# Fitting a minibinder to a Serratia tail fiber assembly protein

The target is a tail fiber assembly protein from Serratia, or possibly one domain of it.

Target sequence: MRMNSFTRYTPKEPAFGAPALYLQDEKGRDWYAMQAKFTKKFKLAILPDTGVIRSITQDISALFPEGLTVVDIDILPEGCNISGDWVYSNGSIKKDAAADARAAIAQKAALMNQASNQILVLTDAVDLGMASEEDKIALEAWRTYRVLLSRVDTAAAPVIDWPEAP

Starting binder, 84 residues: SAERFIEELLKEFRKKGFEGFLDRIEEAIDKMPLSEKTRKKLEELLEEFMEKAREEKESDPKSPVFMRVLVQTMQVIVEEEEAQ

This is the structural model for those sequences.
Amino acid sequence: MRMNSFTRYTPKEPAFGAPALYLQDEKGRDWYAMQAKFTKKFKLAILPDTGVIRSITQDISALFPEGLTVVDIDILPEGCNISGDWVYSNGSIKKDAAADARAAIAQKAALMNQASNQILVLTDAVDLGMASEEDKIALEAWRTYRVLLSRVDTAAAPVIDWPEAP
Amino acid sequence: SAERFIEELLKEFRKKGFEGFLDRIEEAIDKMPLSEKTRKKLEELLEEFMEKAREEKESDPKSPVFMRVLVQTMQVIVEEEEAQ
Repeated sequence: MRMNSFTRYTPKEPAFGAPALYLQDEKGRDWYAMQAKFTKKFKLAILPDTGVIRSITQDISALFPEGLTVVDIDILPEGCNISGDWVYSNGSIKKDAAADARAAIAQKAALMNQASNQILVLTDAVDLGMASEEDKIALEAWRTYRVLLSRVDTAAAPVIDWPEAP
Repeated sequence: SAERFIEELLKEFRKKGFEGFLDRIEEAIDKMPLSEKTRKKLEELLEEFMEKAREEKESDPKSPVFMRVLVQTMQVIVEEEEAQ
């Protein structure tokens, strides 16, 4: 079942009263009246232009799909979610080809920051003559890790060999 | 938080029926940090839905649908008015 590009409208005979908000699809079909036609397990609200999944539910009545397209499907790919990385097209769902690279870039940046913060504190301890032998060992370990991390190729996502943090 | 608001109201409806729903929704409107304009819109919406729900309560097969429509309309109004 599919209903495209919902917009607000005023029905001639509003089933739930005039103050309620009503939606129709491109064909002028009422959202509330058509909900029973969505018989597949999962109901998706997607962006009309791209097919990007904005909402996933098993309860059709939980959707108010203004400005969206609604479809149903029985099976979701493993890990399918509403992060913006998942696209519905013609009865199938695929992860955006660039999503893994974007996630890897974000992870590398977060790990670099963590390592730099550890190195900054340990370096201050050394410079002030306050570092223990354990601190000096940790400093070398974090520096080695940050060098290896800086060399990670995020374009190789999702198959990335991440160095192990100390 | 609009999704949590709906869940709480539906929980009260299932637990206490129509009267529990009324008590909870009136309390929620009074306690929410809403503009006076938004509060008035919600009160008018609630009054109209109450009249409609009472007309259809005979067998109570449509009460959950009316409550869902009411709560969704309220959620949209709050989101739109308070996003500005």

The target's site is mostly loops, with greasy surfaces at F16, P19, A20, L21 and F64, flanked by helical Y32 and S61 and charged R8. The binder meets it with helices 3 and 4. All structures and outcomes here are computed, so every binding effect is a prediction rather than a measurement.

Each variant is compared with the working design, the best so far. Swapped positions always belong to the binder.

## 1. Positions 66 and 72

What follows from F to L at position 66 and Q to D at position 72, both in helix 4?

Result: The modelled interaction gets much weaker. Binder F66 originally rests on target F16, while Q72 hydrogen-bonds to the target backbone at S61 and L63. Aspartate is shorter and cannot donate such bonds, which may matter, but the variant has no reliable placement.

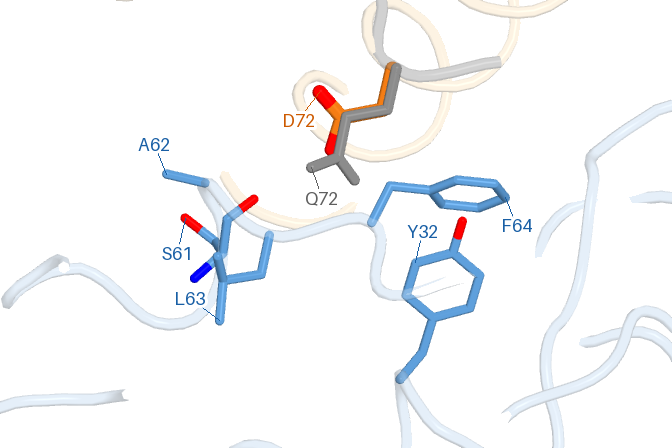
Q to D at position 72 near target S61 and L63, with the old side chain gray, the new orange and the target blue. Each close-up shows one of several predicted models, with close polar atoms joined by dashes; a bond that most other predictions lack is treated as absent in the text.

## 2. Positions 48, 65, 69 and 73

What about E to P at position 48, V to I at 65, V to A at 69 and T to D at 73?

Result: These swaps are predicted to impair binding severely. The original residues cover target F16, P19, A20, L21 and Y32, and no dependable arrangement replaces theirs. Proline may disrupt helix 3, and aspartate brings charge to a greasy patch.

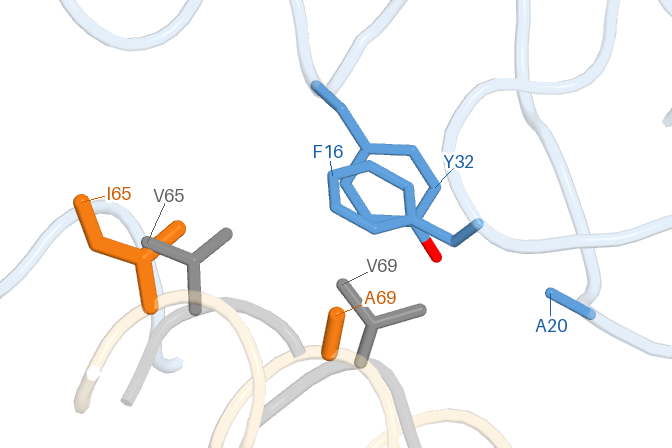
V to I at 65 and V to A at 69, overlaid on the earlier pose beside target F16, A20 and Y32.

## 3. Position 45

Does L to M at position 45, in helix 3, matter?

Result: Predicted binding is essentially unchanged, and leucine stays. Both side chains lie against target P19, whose ring apparently accepts either hydrophobic partner.

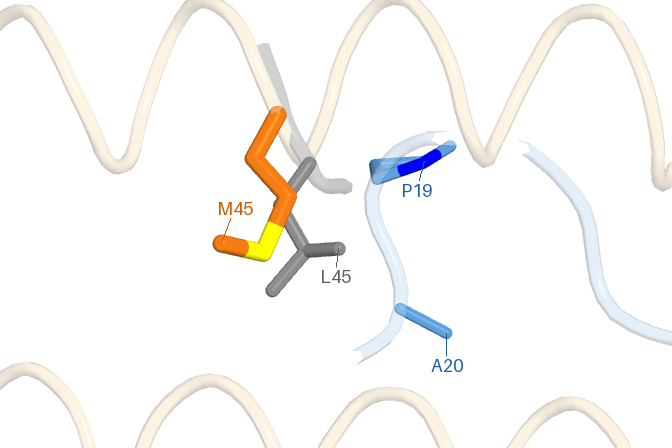
L to M at 45 beside target P19 and A20.

## 4. Positions 48 and 68

How do E to L at position 48 and R to Y at position 68 fare?

Result: Modelled binding falls sharply. Binder E48 leans on target P19, and R68 touches target S61 and forms a salt bridge with D59. Tyrosine cannot preserve that charge pair, though the variant's uncertain placement leaves the cause open.

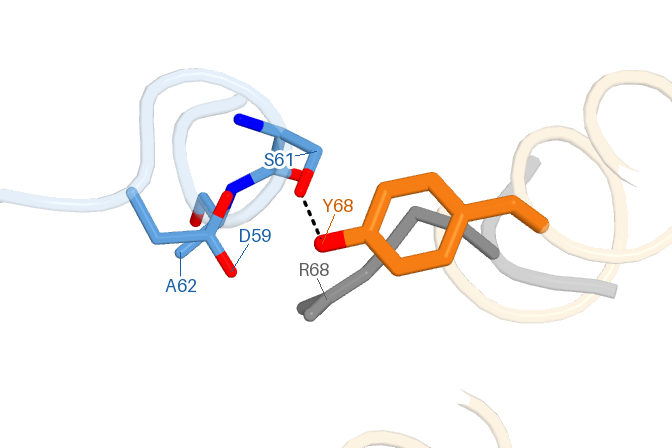
R to Y at 68 near target D59, S61 and A62.

## 5. Positions 3 and 49

What comes of E to R at position 3, in helix 1, and F to M at position 49, in helix 3?

Result: The modelled interaction gets stronger, and this becomes the working design. Phenylalanine spans target F16 and A20; methionine here touches A20, while binder K52 gains target G17. A flexible chain may accommodate the loop better, but position 3, despite making no lasting contact, could contribute.

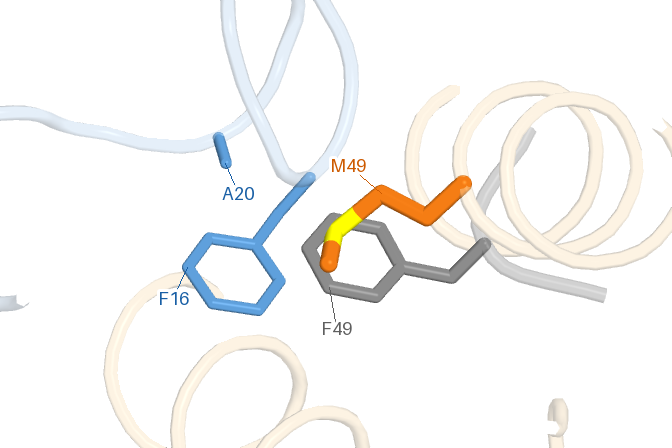
F to M at 49 beside target F16 and A20.

## 6. Positions 49 and 66

What happens with M to S at position 49 and F to L at position 66?

Result: The pair is predicted to impair binding. Serine loses target A20 and binder K52 loses target G17, although binder L45 picks up A20. Leucine at 66 still meets target F16. Serine may be too small and polar, but neither swap is isolated.

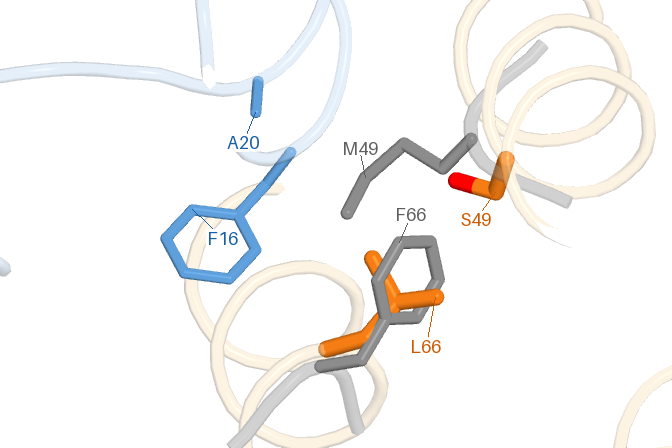
F to L at 66 and M to S at 49 near target F16 and A20.

## 7. Position 73

What does T to N at position 73, in helix 4, do?

Result: This swap is predicted to improve binding and is carried forward. Asparagine retains threonine's packing and backbone hydrogen bond with target L21 and adds a hydrogen bond to target Y32. Its amide can both donate and accept, which plausibly explains the gain. Binder L45 takes over target A20, while binder R68 eases off target S61.

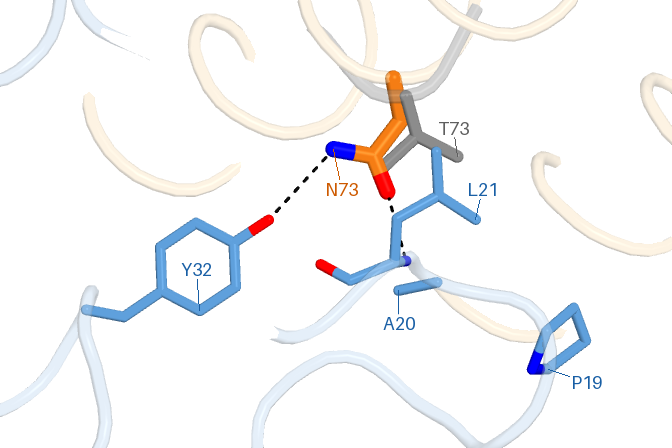
T to N at 73 among target P19, A20, L21 and Y32.

## 8. Positions 44, 49, 69 and 77

What of E to M at position 44, M to L at 49, V to F at 69 and I to M at 77?

Result: The modelled interaction becomes far weaker, with no trustworthy placement. In the working design, positions 44 and 77 only graze the target, M49 now meets target F16, and V69 sits against target F16 and Y32. Phenylalanine might crowd those rings.

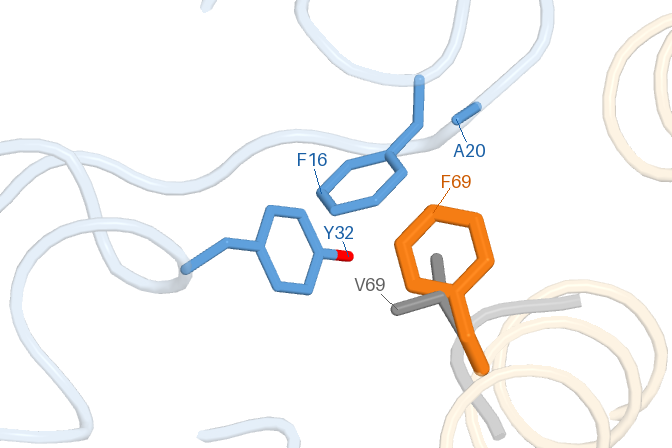
V to F at 69 beside target F16, A20 and Y32.

## 9. Positions 44, 48, 65 and 76

Where do E to W at position 44, E to M at 48, V to Y at 65 and V to G at 76 lead?

Result: Predicted binding drops steeply, and the complex cannot be modelled confidently. Glycine removes the side chain covering target L21 and F64 and may loosen helix 4. The larger residues near target P19 and F16 could also contribute.

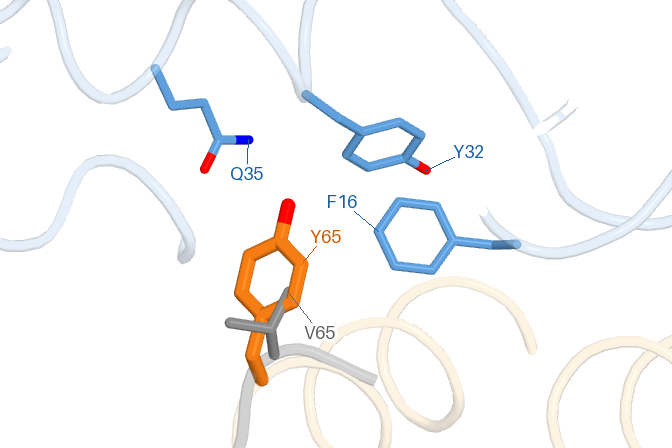
V to Y at 65, overlaid on the earlier pose near target F16, Y32 and Q35.

## 10. Positions 52 and 69

How does the binder respond to K to M at position 52 and V to Y at position 69?

Result: The modelled interaction gets weaker. Tyrosine keeps target F16 and Y32, reaches S61 and hydrogen-bonds to Q35. Methionine trades target A15 for G17, and binder R68 pairs with target D59. However, binder V65 loses target F16, so the added contacts may come at the expense of fit.

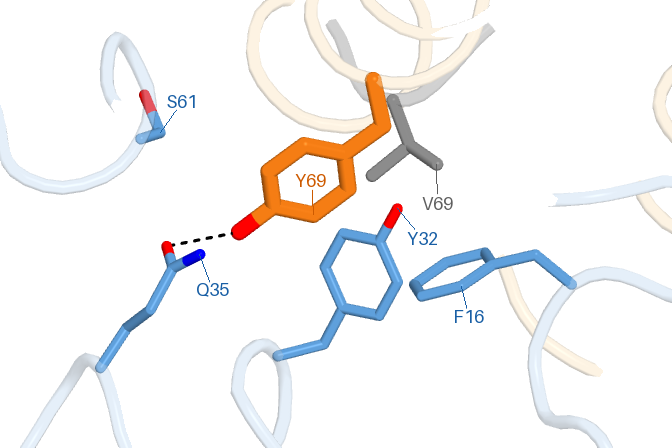
V to Y at 69 among target F16, Y32, Q35 and S61.

## 11. Positions 10, 41, 44 and 65

What follows L to K at position 10, K to R at 41, E to D at 44 and V to Q at 65?

Result: Together they are predicted to improve binding, and all enter the working design. The contacts do not explain why. Position 10 stays off the interface, 44 still brushes target P19, and 65 still meets target F16. Binder R41 even approaches the like-charged target R8.

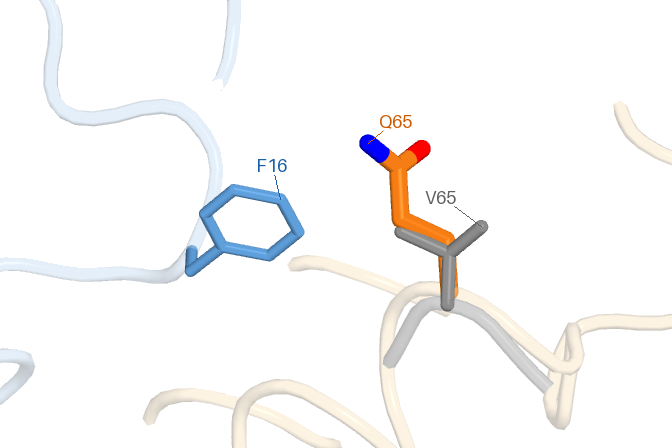
V to Q at 65 beside target F16.

## 12. Position 72

What is the effect of Q to L at position 72?

Result: The modelled interaction holds about level, so glutamine stays. Leucine gives up the hydrogen bonds to the target backbone but packs against L63 and F64, while binder N73 shifts its packing from target L21 to A20. Hydrophobic contact seems to compensate.

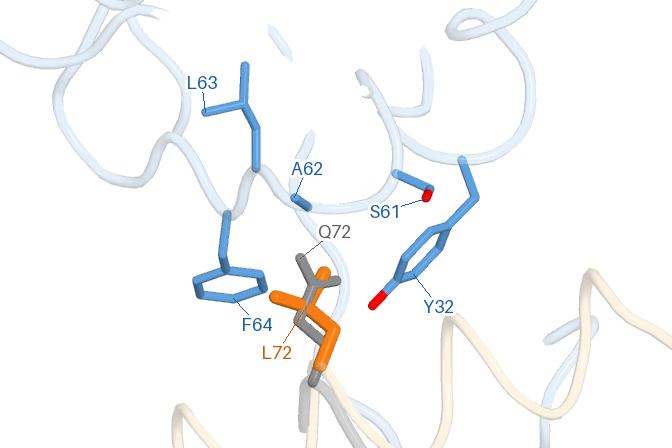
Q to L at 72 near target S61, L63 and F64.

## 13. Positions 41, 45, 66 and 68

What about R to K at position 41, L to Q at 45, F to L at 66 and R to M at 68?

Result: This variant is predicted to impair binding greatly. Glutamine at 45 loses leucine's close fit on target P19 and A20, and binder Q72 loses its bond to target L63. Those losses may outweigh gains elsewhere, including a salt bridge from binder R14 to target D59.

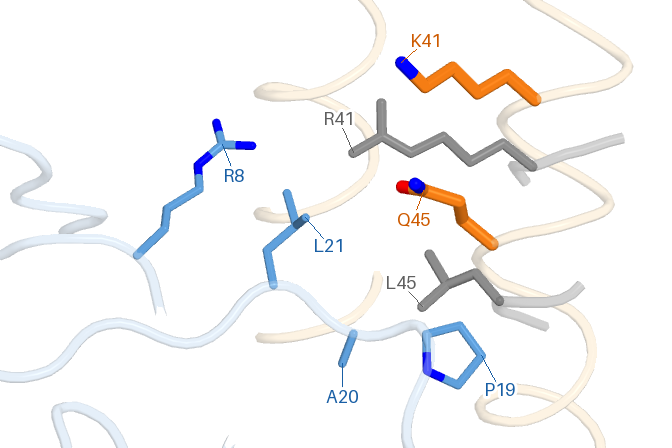
L to Q at 45 and R to K at 41 near target R8, P19, A20 and L21.

## 14. Positions 45, 48, 66 and 80

How do L to F at position 45, E to L at 48, F to L at 66 and E to K at 80 combine?

Result: The modelled interaction gets much weaker. The first three positions keep their partners, but lysine at 80 replaces a salt bridge to target R8 with likely repulsion. Binder M49 and K52 also lose target F16. Either loss could contribute.

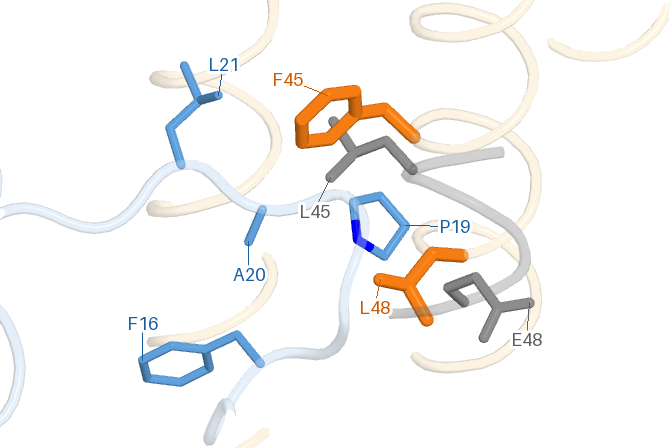
L to F at 45 and E to L at 48 near target F16, P19, A20 and L21.

## 15. Positions 44 and 69

Do D to S at position 44 and V to I at position 69 make a difference?

Result: Predicted binding stays similar, and neither swap is kept. Serine skims target P19 as aspartate does. Isoleucine preserves contact with target F16 and Y32, suggesting room for slightly more bulk.

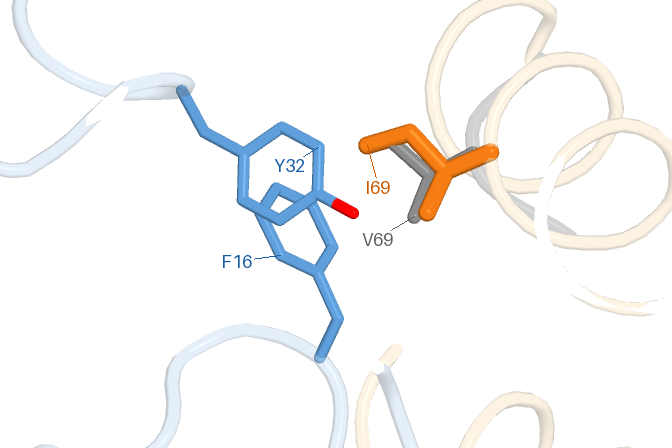
V to I at 69 beside target F16 and Y32.

## 16. Positions 4, 15, 44 and 72

What comes of R to G at position 4, K to S at 15, D to Y at 44 and Q to L at 72?

Result: The modelled interaction hardly changes, and the working design stands. Positions 4 and 15 have no lasting target contact. Tyrosine settles onto target P19, and leucine again exchanges hydrogen bonds for packing on target L63 and F64.

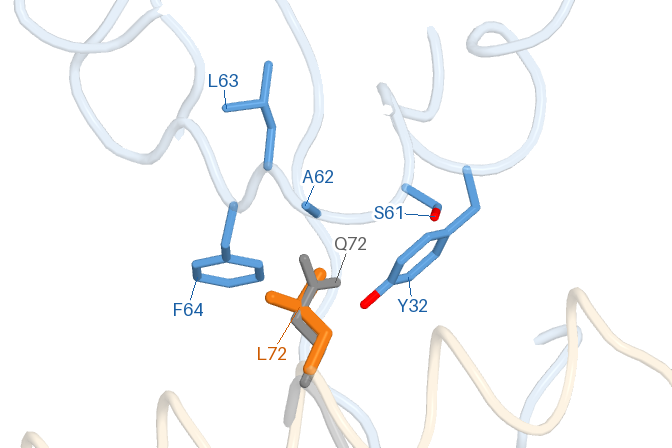
Q to L at 72 near target Y32, S61, L63 and F64.

## What this target wants

The best design is variant 11, which also carries the swaps from variants 5 and 7. Its interface is modelled confidently, and its predicted binding far exceeds the start's.

Final sequence: SARRFIEELKKEFRKKGFEGFLDRIEEAIDKMPLSEKTRKRLEDLLEEMMEKAREEKESDPKSPQFMRVLVQNMQVIVEEEEAQ

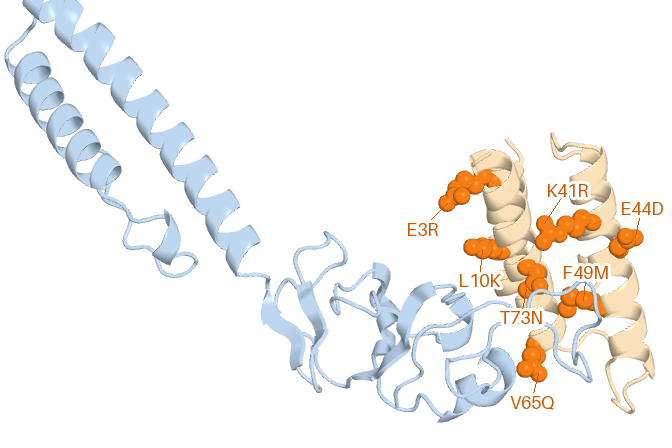
The final complex, target pale blue and binder pale orange, with side chains that differ from the start as orange spheres.

The predictions favor a binder that surrounds target F16, here with M49, K52, Q65, F66 and V69. They favor leucine or methionine at 45 against target P19, and a compact, branched residue at 69. Binder V76 covers target L21 and F64, and E80 complements target R8.

The clearest single lesson is asparagine at 73, whose amide links target L21 and Y32. Position 72 accepts either hydrogen-bonding glutamine or hydrophobic leucine.

The predictions discourage aromatic bulk at 69, leucine at 66, polar residues at 45 and 49, aspartate at 72 or 73, positive charge at 80, and proline or glycine in the contacting helices. Each appears only alongside other swaps, so these cautions remain inferences.